# Fitting a nanobody to cyclopropane-fatty-acyl-phospholipid synthase

The target is bacterial cyclopropane-fatty-acyl-phospholipid synthase, which converts double bonds in membrane lipids into cyclopropane rings. The site consists mostly of helices and loops, with many aromatic residues alongside polar and acidic ones.

Target sequence: MGNDLFSRMLDPFMQYSCAYWKDADNLESAQQAKLKMICEKLQLKPGMRVLDIGCGWGGLAHYMASNYDVSVVGVTISAEQQKMAQERCEGLDVTILLQDYRDLNDQFDRIVSVGMFEHVGPKNYDTYFAVVDRNLKPEGIFLLHTIGSKKTDLNVDPWINKYIFPNGCLPSVRQIAQSSEPHFVMEDWHNFGADYDTTLMAWYERFLAAWPEIADNYSERFKRMFTYYLNACAGAFRARDIQLWQVVFSRGVENGLRVAR

Starting nanobody (VHH): DVQLVESGGGLVQAGGSLRLSCAASGFTPLTLKDYWGRQAPGKGREWVSDISADGDGTYYASSVKGRFTISRDNAKNTLYLQMNNLKPEDTALYYCVKELFFLLTQPREVWGQGTQVTVSS

Structure prediction before any mutation:
Amino acid sequence: MGNDLFSRMLDPFMQYSCAYWKDADNLESAQQAKLKMICEKLQLKPGMRVLDIGCGWGGLAHYMASNYDVSVVGVTISAEQQKMAQERCEGLDVTILLQDYRDLNDQFDRIVSVGMFEHVGPKNYDTYFAVVDRNLKPEGIFLLHTIGSKKTDLNVDPWINKYIFPNGCLPSVRQIAQSSEPHFVMEDWHNFGADYDTTLMAWYERFLAAWPEIADNYSERFKRMFTYYLNACAGAFRARDIQLWQVVFSRGVENGLRVAR
Amino acid sequence: DVQLVESGGGLVQAGGSLRLSCAASGFTPLTLKDYWGRQAPGKGREWVSDISADGDGTYYASSVKGRFTISRDNAKNTLYLQMNNLKPEDTALYYCVKELFFLLTQPREVWGQGTQVTVSS
């Protein structure tokens, strides 16, 4: 069963993550700007092999393969995501594996992870960076795109903690630094969390506009819940309690790495 | 962690009926949709029926429409599938699925292990 809600609320590339609004005035162009920025931060070149950890519905994989002449391997633990992502990427040099990322043992020129790390859990952060290290060529670049918390073990909104993200813990600067330090040089840390407020409000407007067409599949209770959810998240980013980070890692590039923004 | 346990399967003659249950245990976050799927021997997974959270919206695959009825009891955290006028081609492992809602990431499905339904001719 495809998701009728997300296909109407999200942009055409189905990006369920923060868009980049620096030079954009609508959701579609802001999500395209985020996709482009990821590719520029990764310094994609034709012929590279790229790993997309937690590839979701395949929008980034599609964008990278179609615009940069790269080979993409995406991984997900969801059969439905694999199906949708493979269909989206038909005709492109993209392979979507239904597999736990911890089982990967290959070599990639670039690794990217978007919107997956916040669900890994603190006890698994060391393993996460070890897996990335094992799968990244010595001169490779890893980009981590994640929601982050302003302090370690900061509790989010009680309702979200109870119903949406039970026992969840968003990563902090300290936790990412601790687990990445044995493996990588941190080349750039880009915080654009305020853009997530804007992104969530754009999703909310599109959700409301789409509601009459999808209402039969859901309830009025769901509508109130989803409304609260989107606005509570937007408020948390607006208040700066949580943030959105793109962190770029390497094993130390001679003369440093100039990271696009 | 959400766990889903199906029950009610078994061997039944063509034309007969079975009622499947799917009990959810553990902490259950919000779900987008609940549904039944099935997998026949040597075949891929097939969507059978889904139901809205309030029970009012029900949808069926064309192969089962008119014969199967999905329902739910929210007080018991249980999903049901009433299967009538069963045919040999309905033979499959039947499983329930919850599409879990997560913080700002794509929803992910949780699957039960399934209950076997075998329809003899």
């Amino acid at each position: 069963m495809g998701n009728d809600l997300f296909s109407r609320m999200l942009d055409p590339f189905m990006q369920y993550s923060c868009a980049y609004w620096k030079d954009a005035d609508n959701l579609e162009s802001a999500q395209q700007a985020k996709l482009k920025m990821i590719c520029e931060k990764l310094q994609l070149k034709p012929g590279m092999r790229v790993l997309d950890i937690g590839c979701g519905w395949g929008g980034l994989a599609h964008y990278m393969a179609s615009n940069y002449d790269v080979s993409v391997v995406g991984v997900t633990i969801s059969a439905e995501q694999q199906k949708m992502a493979q269909e989206r990427c038909e005709g492109l040099d993209v392979t979507i594996l239904l597999q736990d990322y911890r089982d990967l043992n290959d070599q990639f020129d670039r690794i990217v992870s978007v919107g997956m790390f916040e669900h890994v859990g603190p006890k698994n952060y060391d393993t996460y960076f070890a897996v990335v290290d094992r799968n990244l060529k010595p001169e490779g670049i890893f980009l981590l795109h994640t929601i982050g918390s302003k302090k370690t073990d900061l509790n989010v909104d009680p309702w979200i903690n109870k119903y949406i993200f039970p026992n969840g813990c968003l990563p902090s600067v300290r936790q990412i630094a601790q687990s990445s330090e044995p493996h990588f040089v941190m080349e750039d840390w880009h915080n654009f969390g305020a853009d997530y407020d804007t992104t969530l409000m754009a999703w909310y407007e599109r959700f409301l506009a789409a509601w009459p067409e999808i209402a039969d599949n859901y309830s009025e209770r769901f509508k109130r819940m989803f409304t609260y959810y989107l606005n509570a998240c937007a408020g948390a980013f607006r208040a700066r309690d949580i943030q959105l980070w793109q962190v770029v890692f390497s094993r130390g590039v001679e003369n440093g790495l100039r990271v696009a923004r | 962690d959400v766990q889903l346990v199906e029950s009610g399967g078994g061997l039944v003659q063509a034309g007969g009926s079975l009622r499947l249950s799917c009990a959810a245990s553990g902490f259950t976050p919000l779900t987008l949709k609940d549904y039944w799927g099935r997998q026949a021997p040597g075949k891929g997974r097939e969507w059978v029926s889904d139901i809205s959270a309030d029970g009012d919206g029900t949808y069926y695959a064309s192969s089962v429409k008119g014969r199967f009825t999905i329902s739910r009891d929210n007080a018991k955290n249980t999903l049901y599938l009433q299967m009538n006028n069963l045919k040999p081609e309905d033979t499959a492992l039947y499983y329930c699925v919850k599409e879990l809602f997560f913080l700002l990431t794509q929803p992910r499905e949780v699957w039960g292990q399934g209950t076997q339904v075998t329809v003899s001719s």

Every structure and binding outcome here comes from computation rather than measurement. Each design mutates the incumbent, the best so far. Numbering is sequential along each chain, not an antibody scheme; residues belong to the nanobody unless identified as the target's.

## 1. F27Y and L104H

F27 in CDR1 rests on target P166, while L104 in CDR3 sits among target I147, Y196, C233 and F237. The design ranks worse. Y27 hydrogen-bonds to the target's K162 backbone and H104 to its H145 and Y196, but those bonds may not repay burying a polar ring.

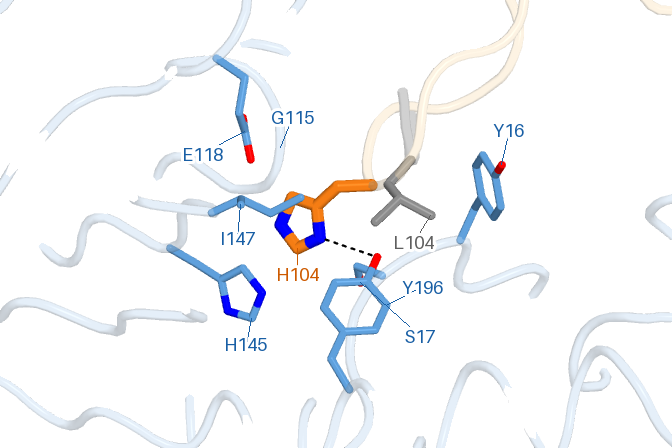
L104H near target H145, I147 and Y196, with the old side chain gray, the new one orange and target residues blue. In every panel, a dashed line is a polar contact in that particular model; the text follows the consensus of the predictions, so the two can differ.

## 2. L32D, F102Y and T105R

L32 contacts target F6 and F222, F102 grazes target H119, and T105 hydrogen-bonds to the target's G115 backbone. Predicted affinity decreases sharply. No reliable pose emerges, so the cost of putting aspartate against aromatic rings is only a possible explanation.

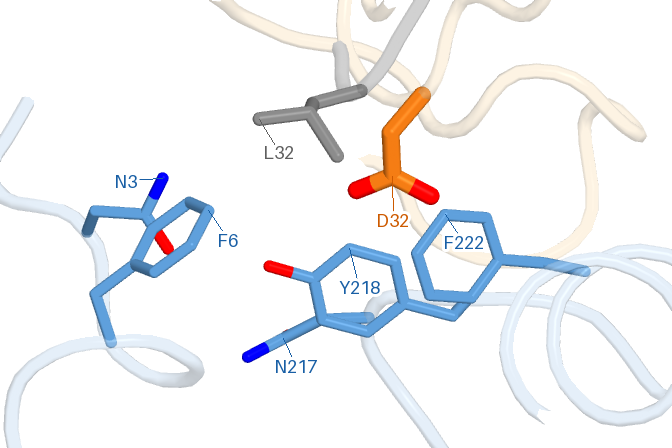
L32D laid onto the earlier pose, near target F6 and F222.

## 3. F27E, L103V and L104I

F27 touches target P166, L103 meets target I164 and F165, and L104 occupies the pocket around target I147. This design is far inferior by the score and cannot be placed confidently. Adjacent beta-branched replacements might distort CDR3, though the new charge could also matter.

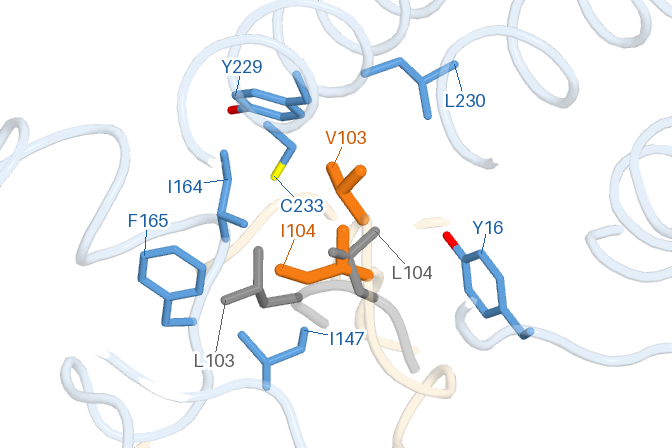
L104I and L103V near target I147, I164 and F165.

## 4. L30R, L32F, Y59G and F101I

L30, L32 and F101 cover hydrophobic target residues including I164, F222 and M225; Y59 hydrogen-bonds to target D216 and N217. Predicted binding is reduced. F32 adds target F226, but R30 approaches target R221, G59 loses contact and I101 keeps only target I164. Repulsion and lost packing probably outweigh the gain.

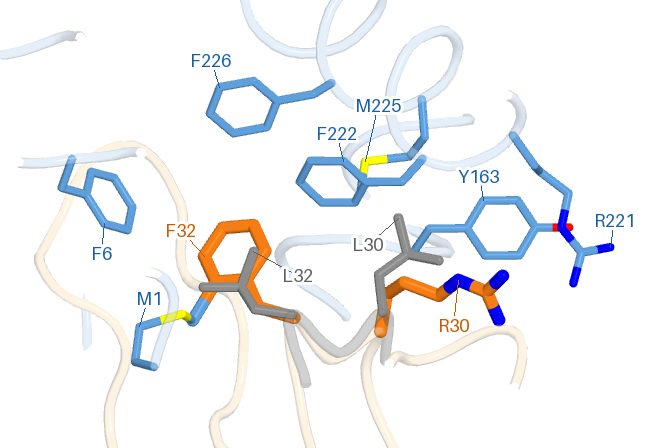
L32F and L30R near target F6, R221 and F226.

## 5. Y59A, T105V, P107E and R108Y

Y59 and T105 hydrogen-bond to the target, P107 lies against its F6 and W57, and R108 meets its I77. The result ranks far worse. Without a trustworthy pose the cause is uncertain, although both hydroxyls and proline's rigidity disappear together.

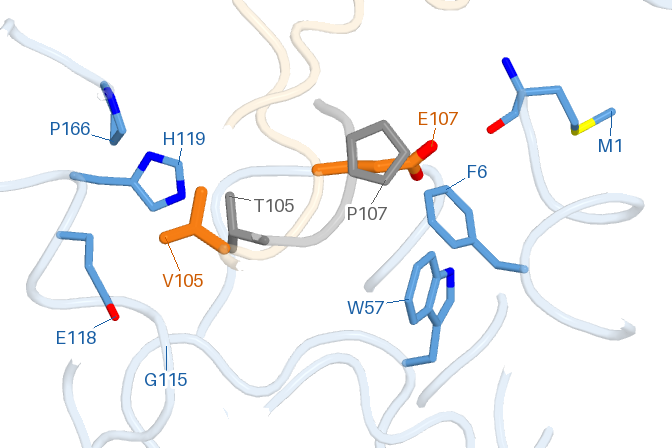
P107E and T105V near target F6, W57 and G115.

## 6. A53F and D54R

In CDR2, A53 has no steady contact and D54 brushes target S219. Predicted affinity increases, making this the incumbent. In a shifted pose, F53 lies against target Y218 and S219, while R54 hydrogen-bonds to the backbone of target A215, D216 and Y218. Added packing and removing an acid near target D216 may both help.

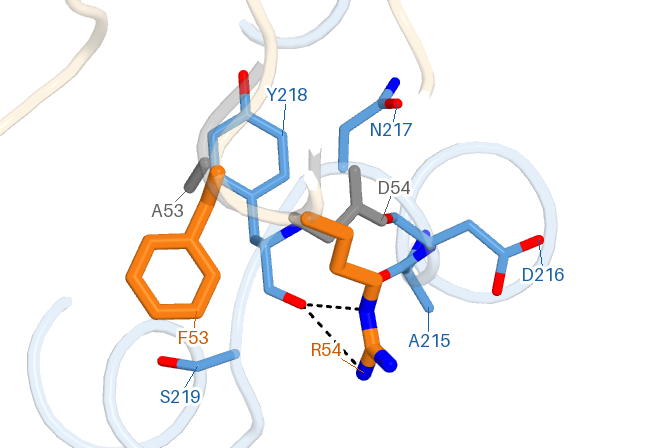
D54R and A53F near target D216, Y218 and S219, with the old binder laid onto the new pose.

## 7. R54E, T105L and R108L

R54 bonds to the target backbone around D216, T105 now hydrogen-bonds to target H119, and R108 makes only glancing contact. Predicted binding is greatly reduced. The pose shifts, with E54 moving to target R221 and L108 reaching target I77 and S78. Losing the hydrogen bonds at positions 54 and 105 plausibly contributes.

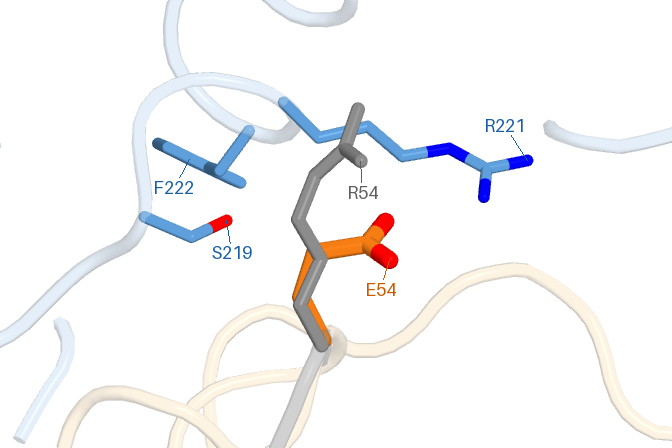
R54E near target S219, R221 and F222, with the old binder laid onto the new pose.

## 8. S52N, G57K, F101L and F102V

S52 touches target N217, and G57 has no steady partner. F101 sits among target F6, I164, F222, F226 and Y229; F102 meets target E118, H119 and F165. The design is predicted to bind more tightly, and all four mutations carry forward.

N52 hydrogen-bonds to the backbone of target D216, whose side chain forms a salt bridge with K57. L101 and V102 touch less, but L103 regains a backbone hydrogen bond to target H119. The gain could reflect polar pairing, a less crowded CDR3, or both.

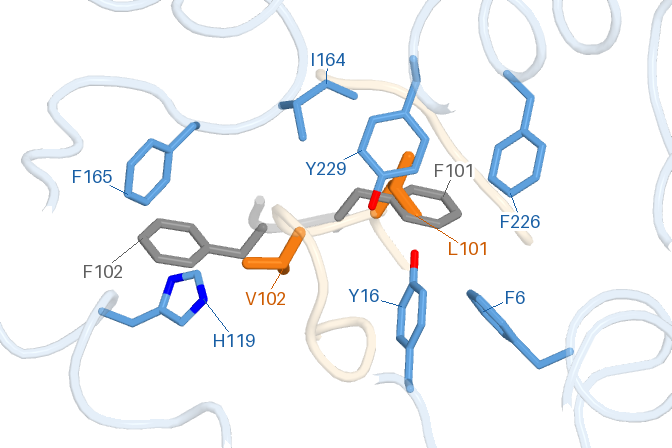
F101L and F102V near target H119, I164, F226 and Y229.

## 9. K33N, F53Y, V102P and L103V

K33 and V102 hardly engage the target; F53 covers its Y218 and S219, and L103 its I164 and F165. This ranks worse than the incumbent. N33 stays peripheral, Y53 keeps its packing and P102 reaches target F6 and Y16. However, V103 loses target I164 and L104 loses target I147 and Y196, suggesting a poorly seated CDR3.

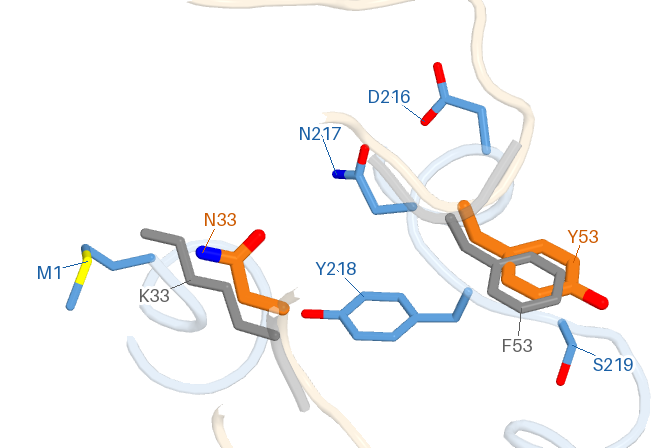
F53Y and K33N near target M1, Y218 and S219.

## 10. R54L, V102F and T105A

R54 now only skims target D216, V102 grazes target H119, and T105 bonds to the target's G115 backbone. Predicted affinity decreases. L54 and F102 gain packing, but alanine cannot replace threonine's hydrogen bond, and L103 loses its bond to target H119. Those polar losses may dominate.

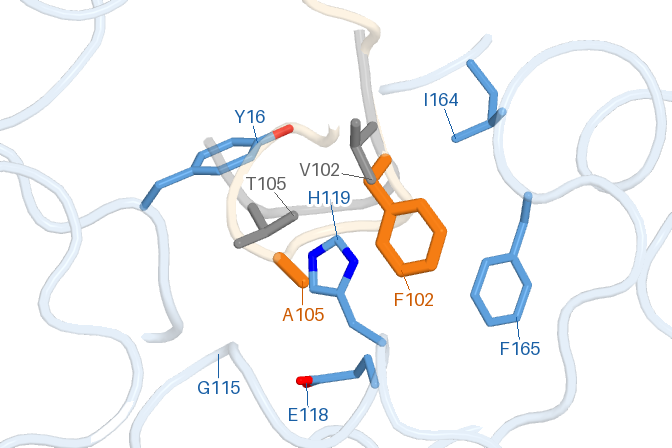
V102F and T105A near target G115, H119 and F165.

## 11. F27N and L104R

F27 lies against target K162 and Y163, and L104 fills its hydrophobic pocket. The variant is predicted to bind far more weakly. N27 keeps only target K162, the pose shifts, and R104 ends up by target Y16 and Q81, probably because the pocket cannot accommodate a long, charged side chain.

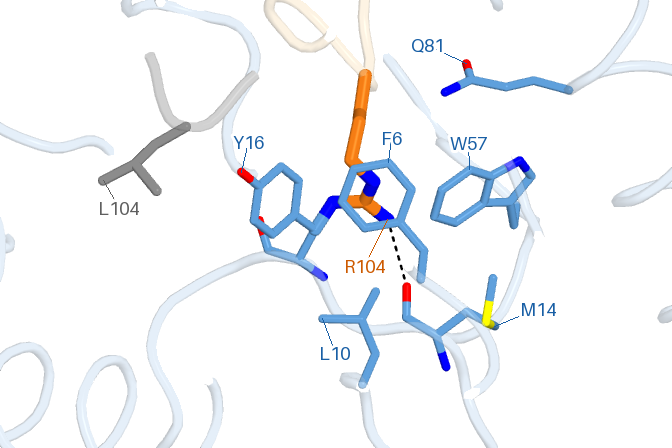
L104R near target Y16 and Q81, with the old binder laid onto the new pose.

## 12. P29W, L30F, L103T and Q106M

P29 brushes target Y163, whose backbone pairs with that of L30. L103 contacts target I164 and F165, and Q106 target G56, W57 and Q81. By the score, the design is far inferior. The new aromatics add packing, but F30 loses the backbone bond, T103 leaves its hydrophobic partners and M106 loses target W57. Extra bulk apparently cannot replace that fit.

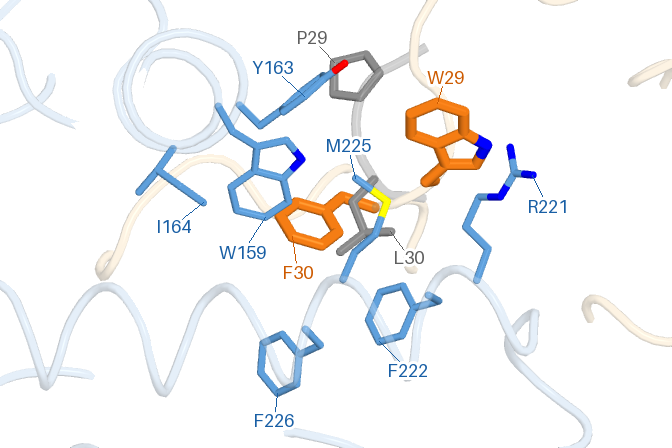
L30F and P29W near target W159, Y163 and M225.

## 13. P29V, V102T, L104F and Q106F

P29 and V102 touch lightly, L104 sits in its pocket, and Q106 rests against target W57. Predicted binding is essentially unchanged, so the incumbent stays. F104 extends to target L200 and W203, and F106 keeps glutamine's partners. The pocket seems to tolerate a nonpolar ring, though lost contacts at F27 and F53 may offset any gain.

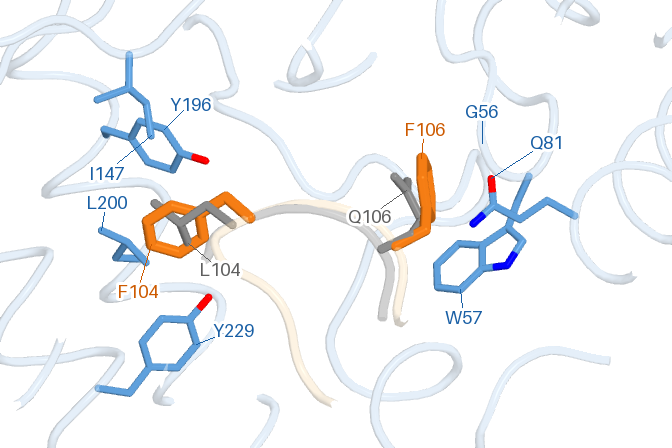
L104F and Q106F near target W57, Y196 and L200.

## 14. L100I, Q106P and E109D

L100 has no steady contact, Q106 meets target G56, W57 and Q81, and E109 lies near the like charge of target E80. The design ranks about the same and is not kept. P106 retains target W57 and Q81, while I100 and D109 have no steady partners. Proline appears tolerated here.

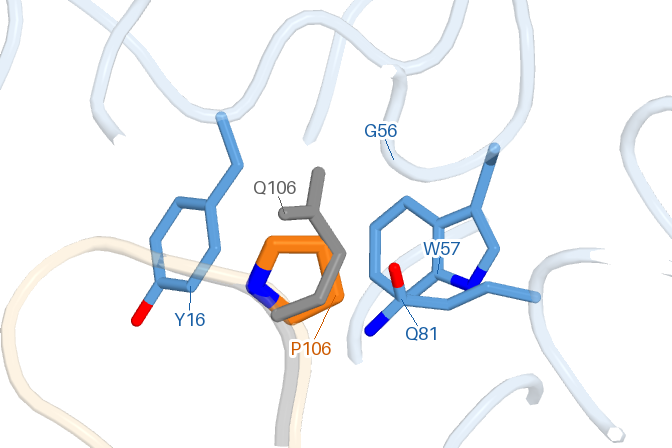
Q106P near target Y16, G56, W57 and Q81.

## 15. L100I, Q106P and R108F

Neither L100 nor R108 engages the target steadily; Q106 touches its G56, W57 and Q81. Predicted binding is improved, and this becomes the incumbent. F108 settles against target I77 and S78, while P106 adds target Y16 and a backbone hydrogen bond to target Q81. Design 14 shares L100I and Q106P, so the difference points to R108F, retaining E109, or both.

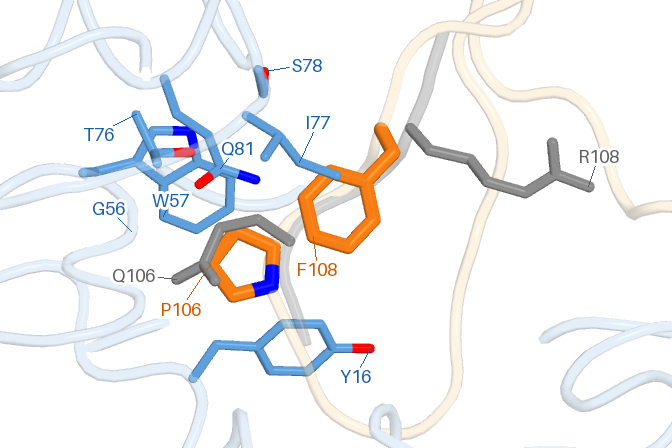
Q106P and R108F near target W57, I77, S78 and Q81.

## 16. N52S, E99K, F108R and E109L

N52 bonds to the target's D216 backbone, E99 grazes its E80, F108 covers its I77 and S78, and E109 hydrogen-bonds to its S78, A79 and E80. Predicted affinity decreases greatly. K99 forms a salt bridge with target E80, but this apparently cannot offset the lost hydrogen bonds at positions 52 and 109 and packing at 108.

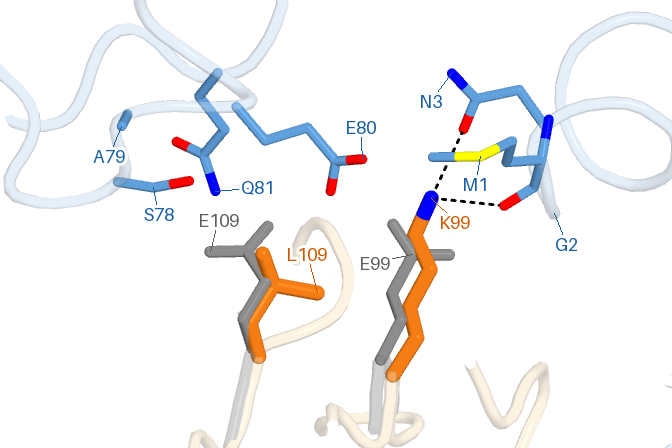
E109L and E99K near target S78, A79 and E80.

## What this target wants

Design 15 is the overall best and ranks far better than the start. It carries S52N, A53F, D54R, G57K, L100I, F101L, F102V, Q106P and R108F.

Final sequence: DVQLVESGGGLVQAGGSLRLSCAASGFTPLTLKDYWGRQAPGKGREWVSDINFRGDKTYYASSVKGRFTISRDNAKNTLYLQMNNLKPEDTALYYCVKEILVLLTPPFEVWGQGTQVTVSS

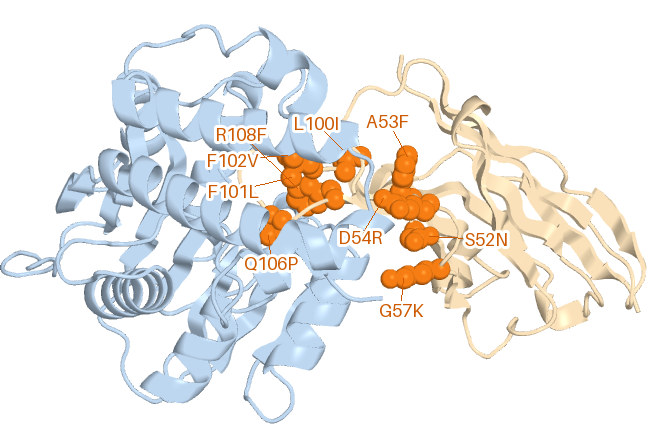
The final complex, with the target pale blue, the binder pale orange and side chains that differ from the start as orange spheres.

Because mutations always came in groups, individual preferences are inferences. The predictions favor a largely hydrophobic CDR3: L101 and L103 around target I164, leucine or possibly phenylalanine at 104, P106 and P107 against target W57, and F108 against target I77. T105 and E109 supply side-chain hydrogen bonds. In CDR1, L30 and L32 cover target F222. In CDR2, the predictions favor an aromatic at 53, with hydrogen-bond donors or positive charges near target D216.

They disfavor charge at 30 or 32, polar or charged residues at 104, beta-branched residues at 103, and replacing T105. Preserving the seated CDR3 appears to matter more than adding another contact.